Mutational analysis of a minibinder against a DUF3006 domain-containing protein

The target was a DUF3006 domain-containing protein from Caryophanon.

Target sequence: MPLTEYTLDRYEHDYAIFLKRPEECEQLLVHRSEMLGTAQAGDICTVIPQNGKFIVQVLSNKTKQVQHQAEDLLAKLRNKKKRT

Starting binder sequence: DEERRAFREQARAVGLAFERLFLLIRKEKRKGRSKYYRELYRLARRYPTLAARYARRLVDSDDEFAREVVEFFAEVFYERGFYKQAAELLRALQ

Predicted structure:
């Protein structure tokens, strides 16, 4: 079975709120005490329940690739707005 | 389960709040800053992924004014580290 990917949407108090990709219509709440691994809001992660805990792994290469794409596109948008 | 139902109800309510803010901003049609853009920013910060869903619906609408608001969302998402969502919106704006 392929690993389910999540976006870490935010932290609220002691909970991390993950949204299941790609639709992000279903949330998974993970208490920080049950979370093995660290992530920042916006990170794309795998979240695997195991032995009453959740193993969280950030997909760093995927995140950096998308960051570069967003930077390039945003620069193009800002340049167009300057010319008009 | 009850959490899924609660999330769907929250998502519906948040979506209506975004729609209300969009309509208020469009009605103002003011150059520069609007108090409703500040509220839009605050709501998008609190519910980043629901904001992204709403912004995607706006880009699909072909409303010329909606594109201005989508540009605003894309900048907010980039600032907040939601790079996938920012990139998707920016590609749609090309």
């Amino acid at each position: 079975m392929p690993l389910t990917e999540y976006t870490l949407d935010r932290y609220e108090h002691d909970y991390a709120i993950f949204l299941k990709r790609p639709e992000e219509c279903e949330q998974l709440l993970v208490h920080r005490s049950e979370m093995l691994g660290t992530a920042q809001a916006g990170d794309i992660c795998t979240v695997i329940p195991q032995n009453g805990k959740f193993i969280v792994q950030v997909l760093s290469n995927k995140t950096k690739q998308v960051q570069h794409q967003a930077e390039d596109l945003l620069a193009k948008l800002r340049n167009k707005k300057k010319r008009t | 389960d009850e959490e899924r139902r609660a999330f769907r109800e929250q998502a519906r309510a948040v979506g209506l709040a975004f729609e209300r803010l969009f309509l208020l901003i469009r009605k103002e049609k003011r150059k520069g800053r609007s108090k409703y853009y500040r509220e839009l920013y605050r709501l998008a910060r609190r519910y980043p992924t629901l904001a992204a869903r709403y912004a995607r619906r706006l880009v699909d609408s072909d409303d010329e004014f909606a594109r201005e608001v989508v540009e605003f969302f894309a900048e907010v998402f980039y600032e907040r580290g939601f790079y996938k969502q920012a990139a998707e919106l920016l590609r749609a704006l090309q």

All structures and changes in binding described here were predicted by computation, and none was measured.

The first trial was T49G/L90A/Q94L. Binder Thr49, in helix 3, had hydrogen-bonded to target Asp9 and touched Leu19; Leu90, in helix 5, had rested on target Leu73, Leu74 and Leu77; and the terminal Gln94 had grazed target Leu73 and Lys76. The variant behaved as an improved binder in the predictions and became the baseline. Gly49 kept a backbone hydrogen bond to Asp9 and Ala90 touched Leu73, while Leu94 lay against target Lys76 and Leu77, its backbone bonding to Lys80. The new hydrophobic contact with this target helix plausibly helped, although the mutations were not separated here.

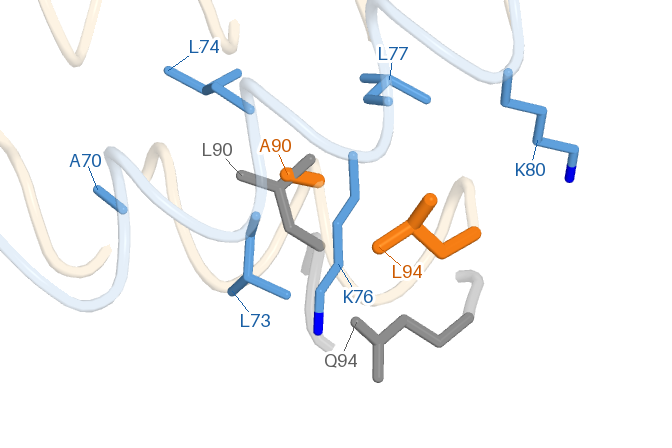
L90A and Q94L near target Leu73, Leu74, Lys76, Leu77 and Lys80, with old side chains gray, new ones orange and target residues blue. Dashes in these pictures mark polar contacts in a single prediction; a bond that most other predictions lack is treated as absent in the text.

Trial 2, E88R, changed a helix 5 glutamate that had no stable target contact. The mutation seemed to diminish predicted affinity and was discarded. Arg88 only brushed target Pro22 and Glu23, and the contacts did not explain the loss.

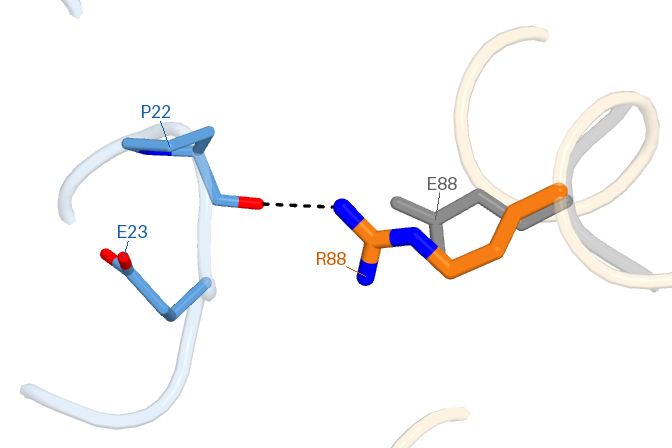
E88R near target Pro22 and Glu23.

Trial 3, Q10R, replaced a helix 1 glutamine that hydrogen-bonded to target Arg10 and Glu12. Versus the baseline, the variant was predicted to be an equally good binder, and it was not adopted. The new arginine formed a salt bridge with Glu12 while binder Arg46 lost its own, suggesting an exchange with no net gain.

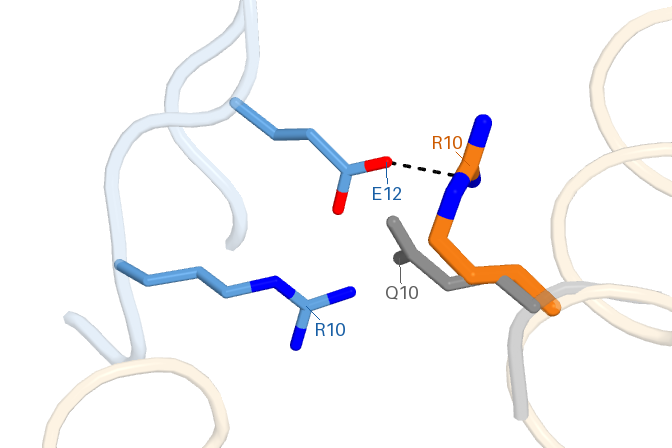
Q10R near target Arg10 and Glu12.

Trial 4, Q10A/R46F/E71D, altered the same glutamine, the helix 2 arginine paired with target Glu12, and a helix 4 glutamate contacting target Leu77 and Lys81. Predicted affinity was greatly reduced, and the baseline stood. Ala10 and Phe46 made no stable contacts, and the shorter Asp71 kept the salt bridge to Lys81 but lost Leu77. Removing both polar partners of Glu12 may have contributed.

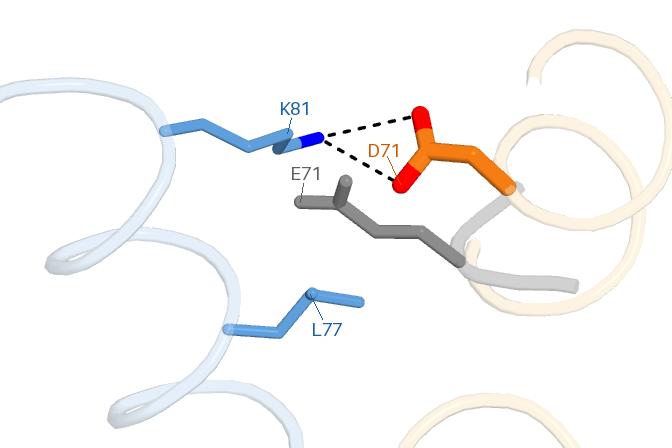
E71D near target Leu77 and Lys81.

Trial 5, F82Y, added a hydroxyl to a loop phenylalanine seated against target Thr7, Asp9, Ala41 and Gly42. Placed in the baseline, it shifted modelled binding very unfavorably and was dropped. Tyr82 retained only Ala41 and Gly42, and binder Gln85 lost its hydrogen bond to target Glu24. The site probably accommodated the longer, more polar side chain poorly.

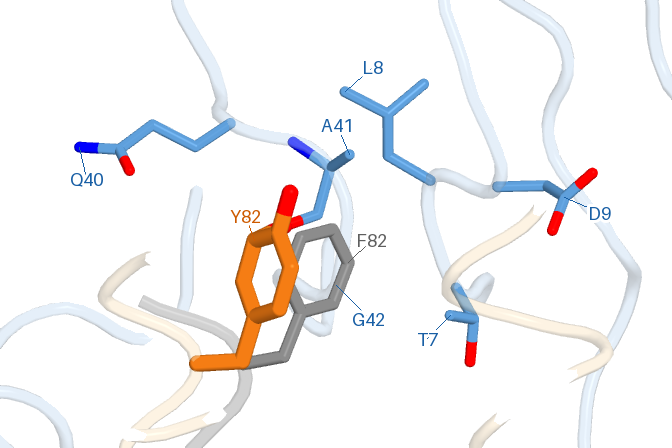
F82Y near target Thr7, Asp9, Ala41 and Gly42.

Trial 6, A74R/F82H/A87W, changed Phe82 together with Ala74 in helix 4, which grazed target Leu74, and Ala87 in helix 5, which rested on target Ala70. The variant behaved as a severely compromised binder in the predictions and was rejected. No reliable binding arrangement emerged, so new contacts could not be assigned. Crowding at the former alanines and loss of the phenyl ring were both possible causes.

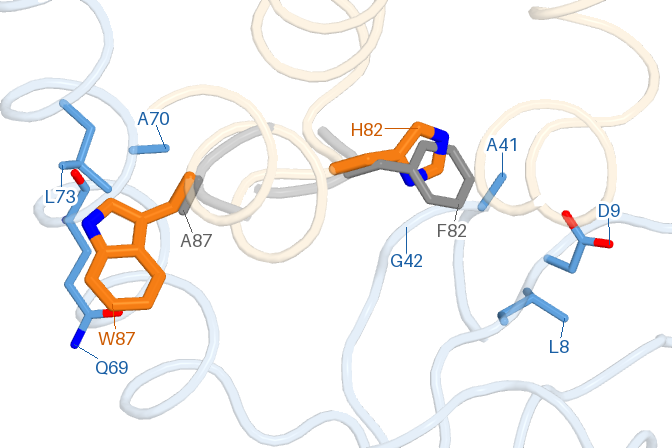
F82H and A87W, laid onto the earlier design's pose, near target Asp9, Ala41, Gly42, Ala70 and Leu73.

Trial 7, Y78F, removed the hydroxyl from a helix 4 tyrosine that lay on target Ala70, Glu71 and Leu74 and hydrogen-bonded to that glutamate. It seemed to leave predicted affinity intact, and the baseline kept tyrosine. Phe78 preserved the packing without the hydrogen bond, suggesting that the ring mattered more than the hydroxyl.

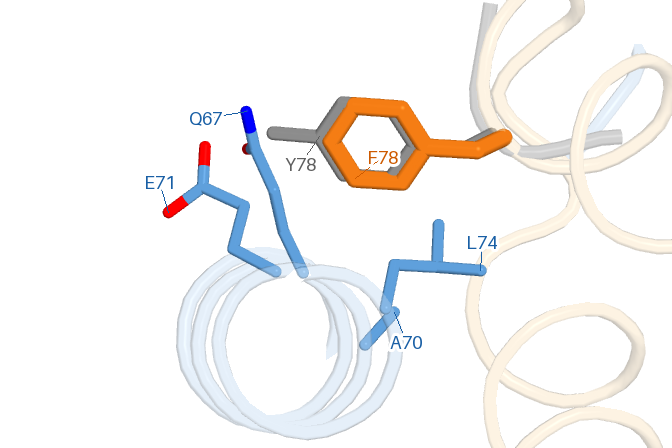
Y78F near target Ala70, Glu71 and Leu74.

Trial 8, L94A, shortened the terminal leucine that contacted target Lys76, Leu77 and Lys80. Versus the baseline, the variant was predicted to be the weaker binder, so leucine stayed. Ala94 scarcely reached Leu77 and Lys80, supporting a role for a large hydrophobic side chain here.

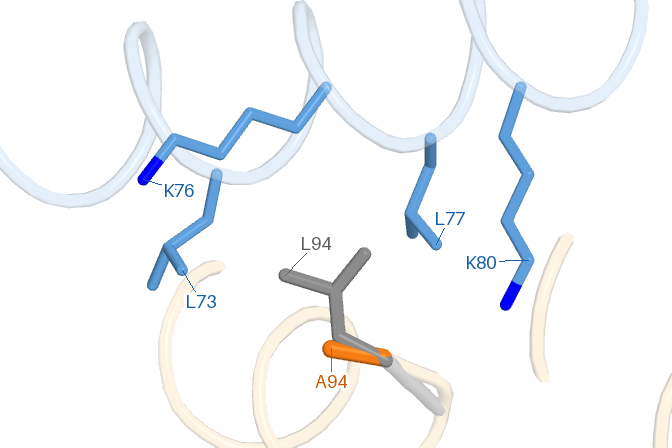
L94A near target Lys76, Leu77 and Lys80.

Trial 9, Q10M, exchanged the glutamine bonded to target Arg10 and Glu12 for a nonpolar residue of similar length. Computed affinity was reduced, and the mutation was not kept. Met10 only skimmed target Arg10, probably because it could not reproduce the amide's hydrogen bonds.

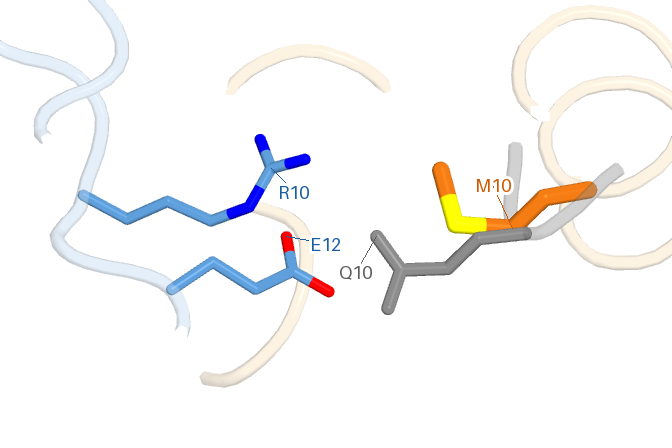
Q10M near target Arg10 and Glu12.

Trial 10, G81R, replaced a loop glycine in marginal contact with target Gly42. Introduced into the baseline, it shifted predicted binding favorably and was carried forward. Arg81 lay against target Gln40, hydrogen-bonded to the Ala41 backbone and formed a salt bridge with Asp43. Its long, positive side chain apparently engaged a polar patch that glycine could not reach.

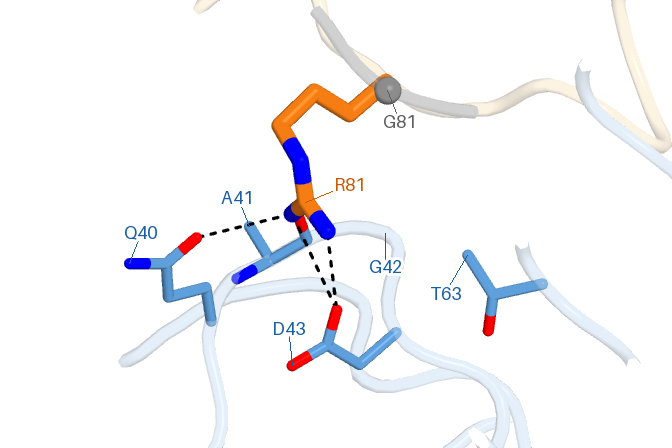
G81R near target Gln40, Ala41, Gly42 and Asp43.

Trial 11 tested F82H alone, at the phenylalanine contacting target Thr7, Asp9, Ala41 and Gly42. The modelled variant behaved as a compromised binder and was set aside. His82 hydrogen-bonded to Asp9, but the original packing disappeared and the binder shifted on the target. As with tyrosine, a more polar ring appeared to be a poor substitute.

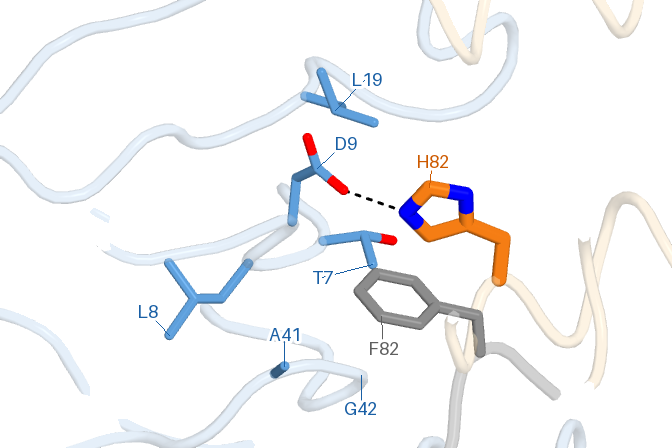
F82H near target Thr7, Asp9, Leu19, Ala41 and Gly42.

Trial 12, P48A, changed a proline at the start of helix 3 that lightly touched target Asp9. It seemed to diminish computed affinity, and proline was retained. Ala48 made no stable contact, and binder Phe82 lost target Ala41. Proline's rigidity may have helped position the neighboring interface.

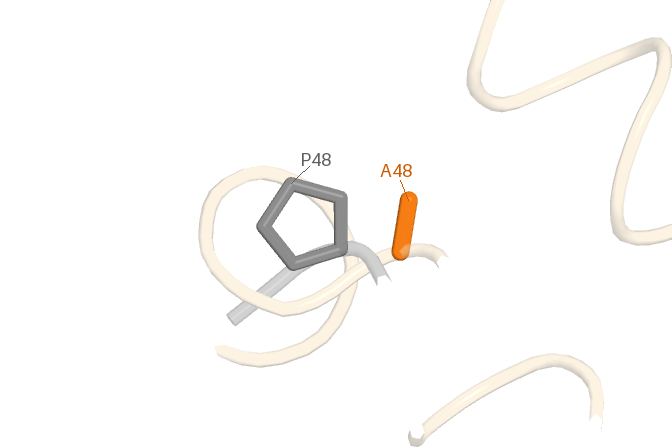
P48A, with the old binder laid onto the new pose and no target residue close enough to draw.

Trial 13, Y47S, replaced the adjacent loop tyrosine, which leaned on target Arg10. Versus the baseline, the variant was predicted to be much the weaker binder and was discarded. Ser47 had no lasting contact, and binder helix 1 lost packing against target Glu12, Tyr15 and Ile17. The aromatic ring probably both covered the arginine and supported that helix.

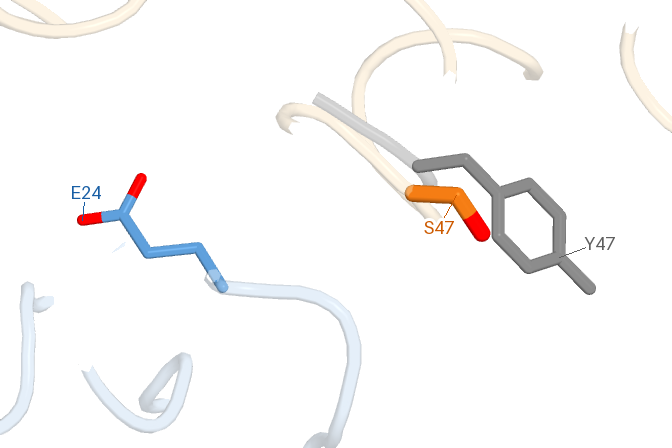
Y47S, with the old binder laid onto the new pose and target Glu24 drawn.

Trial 14, E3L, altered a helix 1 glutamate resting on target Tyr15. Predicted affinity was essentially unchanged, and the baseline stood. Leu3 touched target Leu29 as well as Tyr15, but the added hydrophobic contact brought no evident benefit.

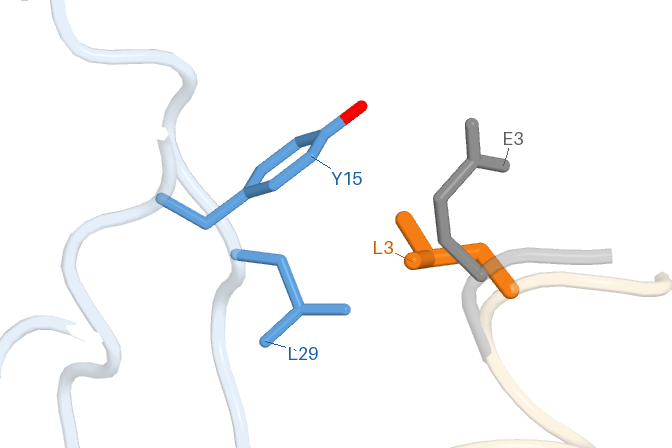
E3L near target Tyr15 and Leu29.

Trial 15, F65V, changed a helix 4 phenylalanine with no stable target contact. Placed in the baseline, it left modelled binding about where it was and was not adopted. Val65 also stayed clear of the target, consistent with a position outside the interface.

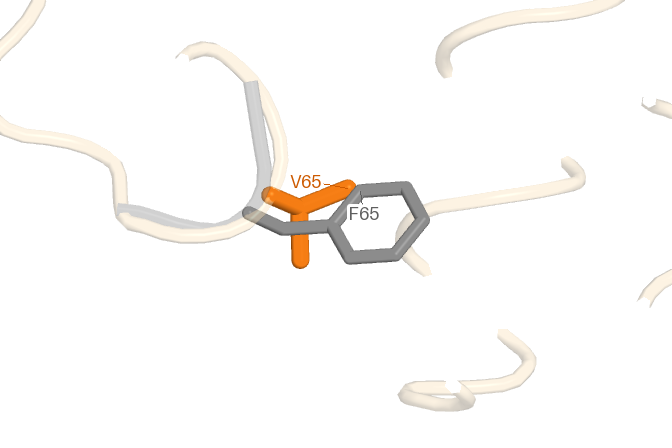
F65V, with no target residue close enough to draw.

Trial 16, R53K, replaced a helix 3 arginine that grazed target Cys25. The variant behaved as a binder equivalent to the baseline in the predictions, and arginine stayed. Lys53 kept the charge but lost the marginal contact, which had presumably contributed little.

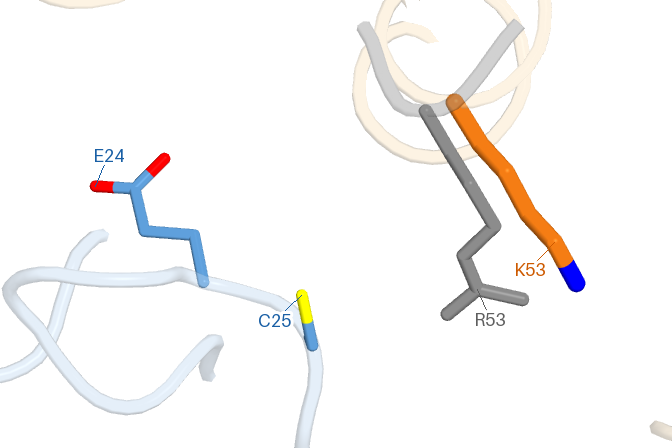
R53K near target Glu24 and Cys25.

Trial 17, K84S, changed a helix 5 lysine that lay near target Arg21 and hydrogen-bonded to the Pro22 backbone. The mutation seemed to enhance predicted affinity and entered the baseline. Ser84 hydrogen-bonded to Arg21, binder Arg80 gained a bond to the target Asp9 backbone, and Phe82 traded target Asp9, Ala41 and Gly42 for Leu19. Replacing repulsion between positive charges with a hydrogen bond was the likely benefit.

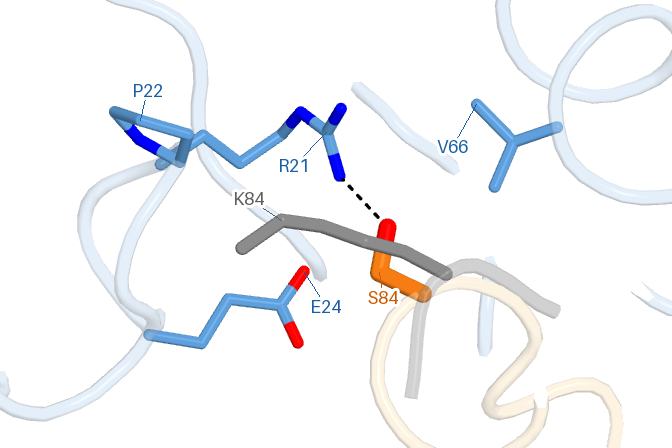
K84S near target Arg21, Pro22 and Glu24.

Trial 18, F7L, replaced a helix 1 phenylalanine spanning target Glu12, Tyr15, Ile17 and Leu29. Versus the baseline, the variant was expected to bind about equally well, and it was not kept. Leu7 retained only Glu12 and Leu29, suggesting that a smaller hydrophobic residue sufficed.

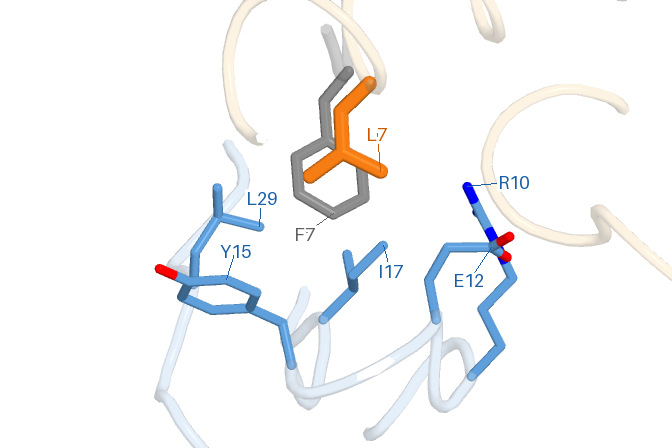
F7L near target Glu12, Tyr15, Ile17 and Leu29.

Trial 19 was Q10N/R53E/L94V. Binder Gln10 had bonded to target Arg10 and Glu12, Arg53 had grazed target Cys25, and Leu94 had contacted target Lys76, Leu77 and Lys80. Predicted affinity was sharply reduced, and the baseline stood. Asn10 lost both hydrogen bonds, Glu53 still brushed Cys25, and Val94 kept its packing but lost the backbone bond to Lys80. The shorter side chains or the charge reversal could have been responsible.

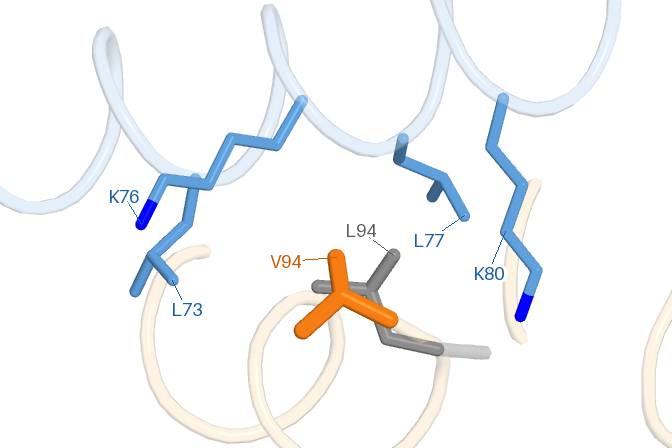
L94V near target Lys76, Leu77 and Lys80.

The best design overall carried T49G/G81R/K84S/L90A/Q94L. It was predicted to bind far better than the starting design, with a confidently modelled interface.

Final binder sequence: DEERRAFREQARAVGLAFERLFLLIRKEKRKGRSKYYRELYRLARRYPGLAARYARRLVDSDDEFAREVVEFFAEVFYERRFYSQAAELARALL

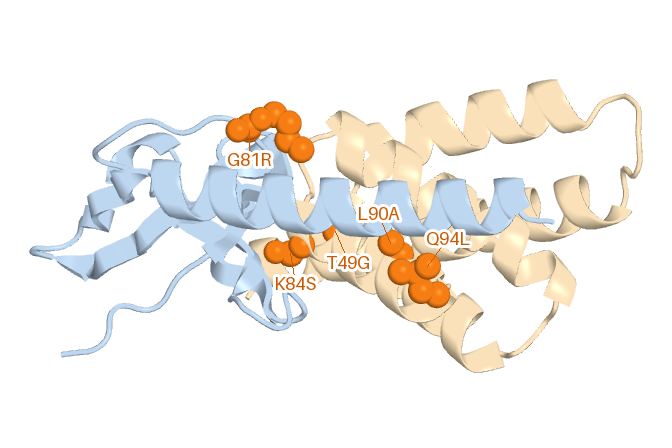
The final complex, with the target pale blue, the binder pale orange and side chains that differ from the start as orange spheres.

Taken together, the predictions favored a binder that engaged both the target's helix and its strands. Along the helix, they favored a large hydrophobic residue at binder position 94, against target Lys76 and Leu77, and accepted either tyrosine or phenylalanine at 78. Toward the strands, they favored binder Phe82, Tyr47 and Pro48, along with a long polar residue at 10 able to reach target Glu12, while position 7 accepted phenylalanine or leucine. Matching the target's charges also helped modelled binding, through arginine at 81 facing target Asp43 and a small, neutral hydrogen-bonding residue at 84 facing target Arg21. The predictions argued against more polar rings at 82, small replacements at 47 or 94, alanine at 48, a nonpolar residue at 10, and positive charge at 84 or 88.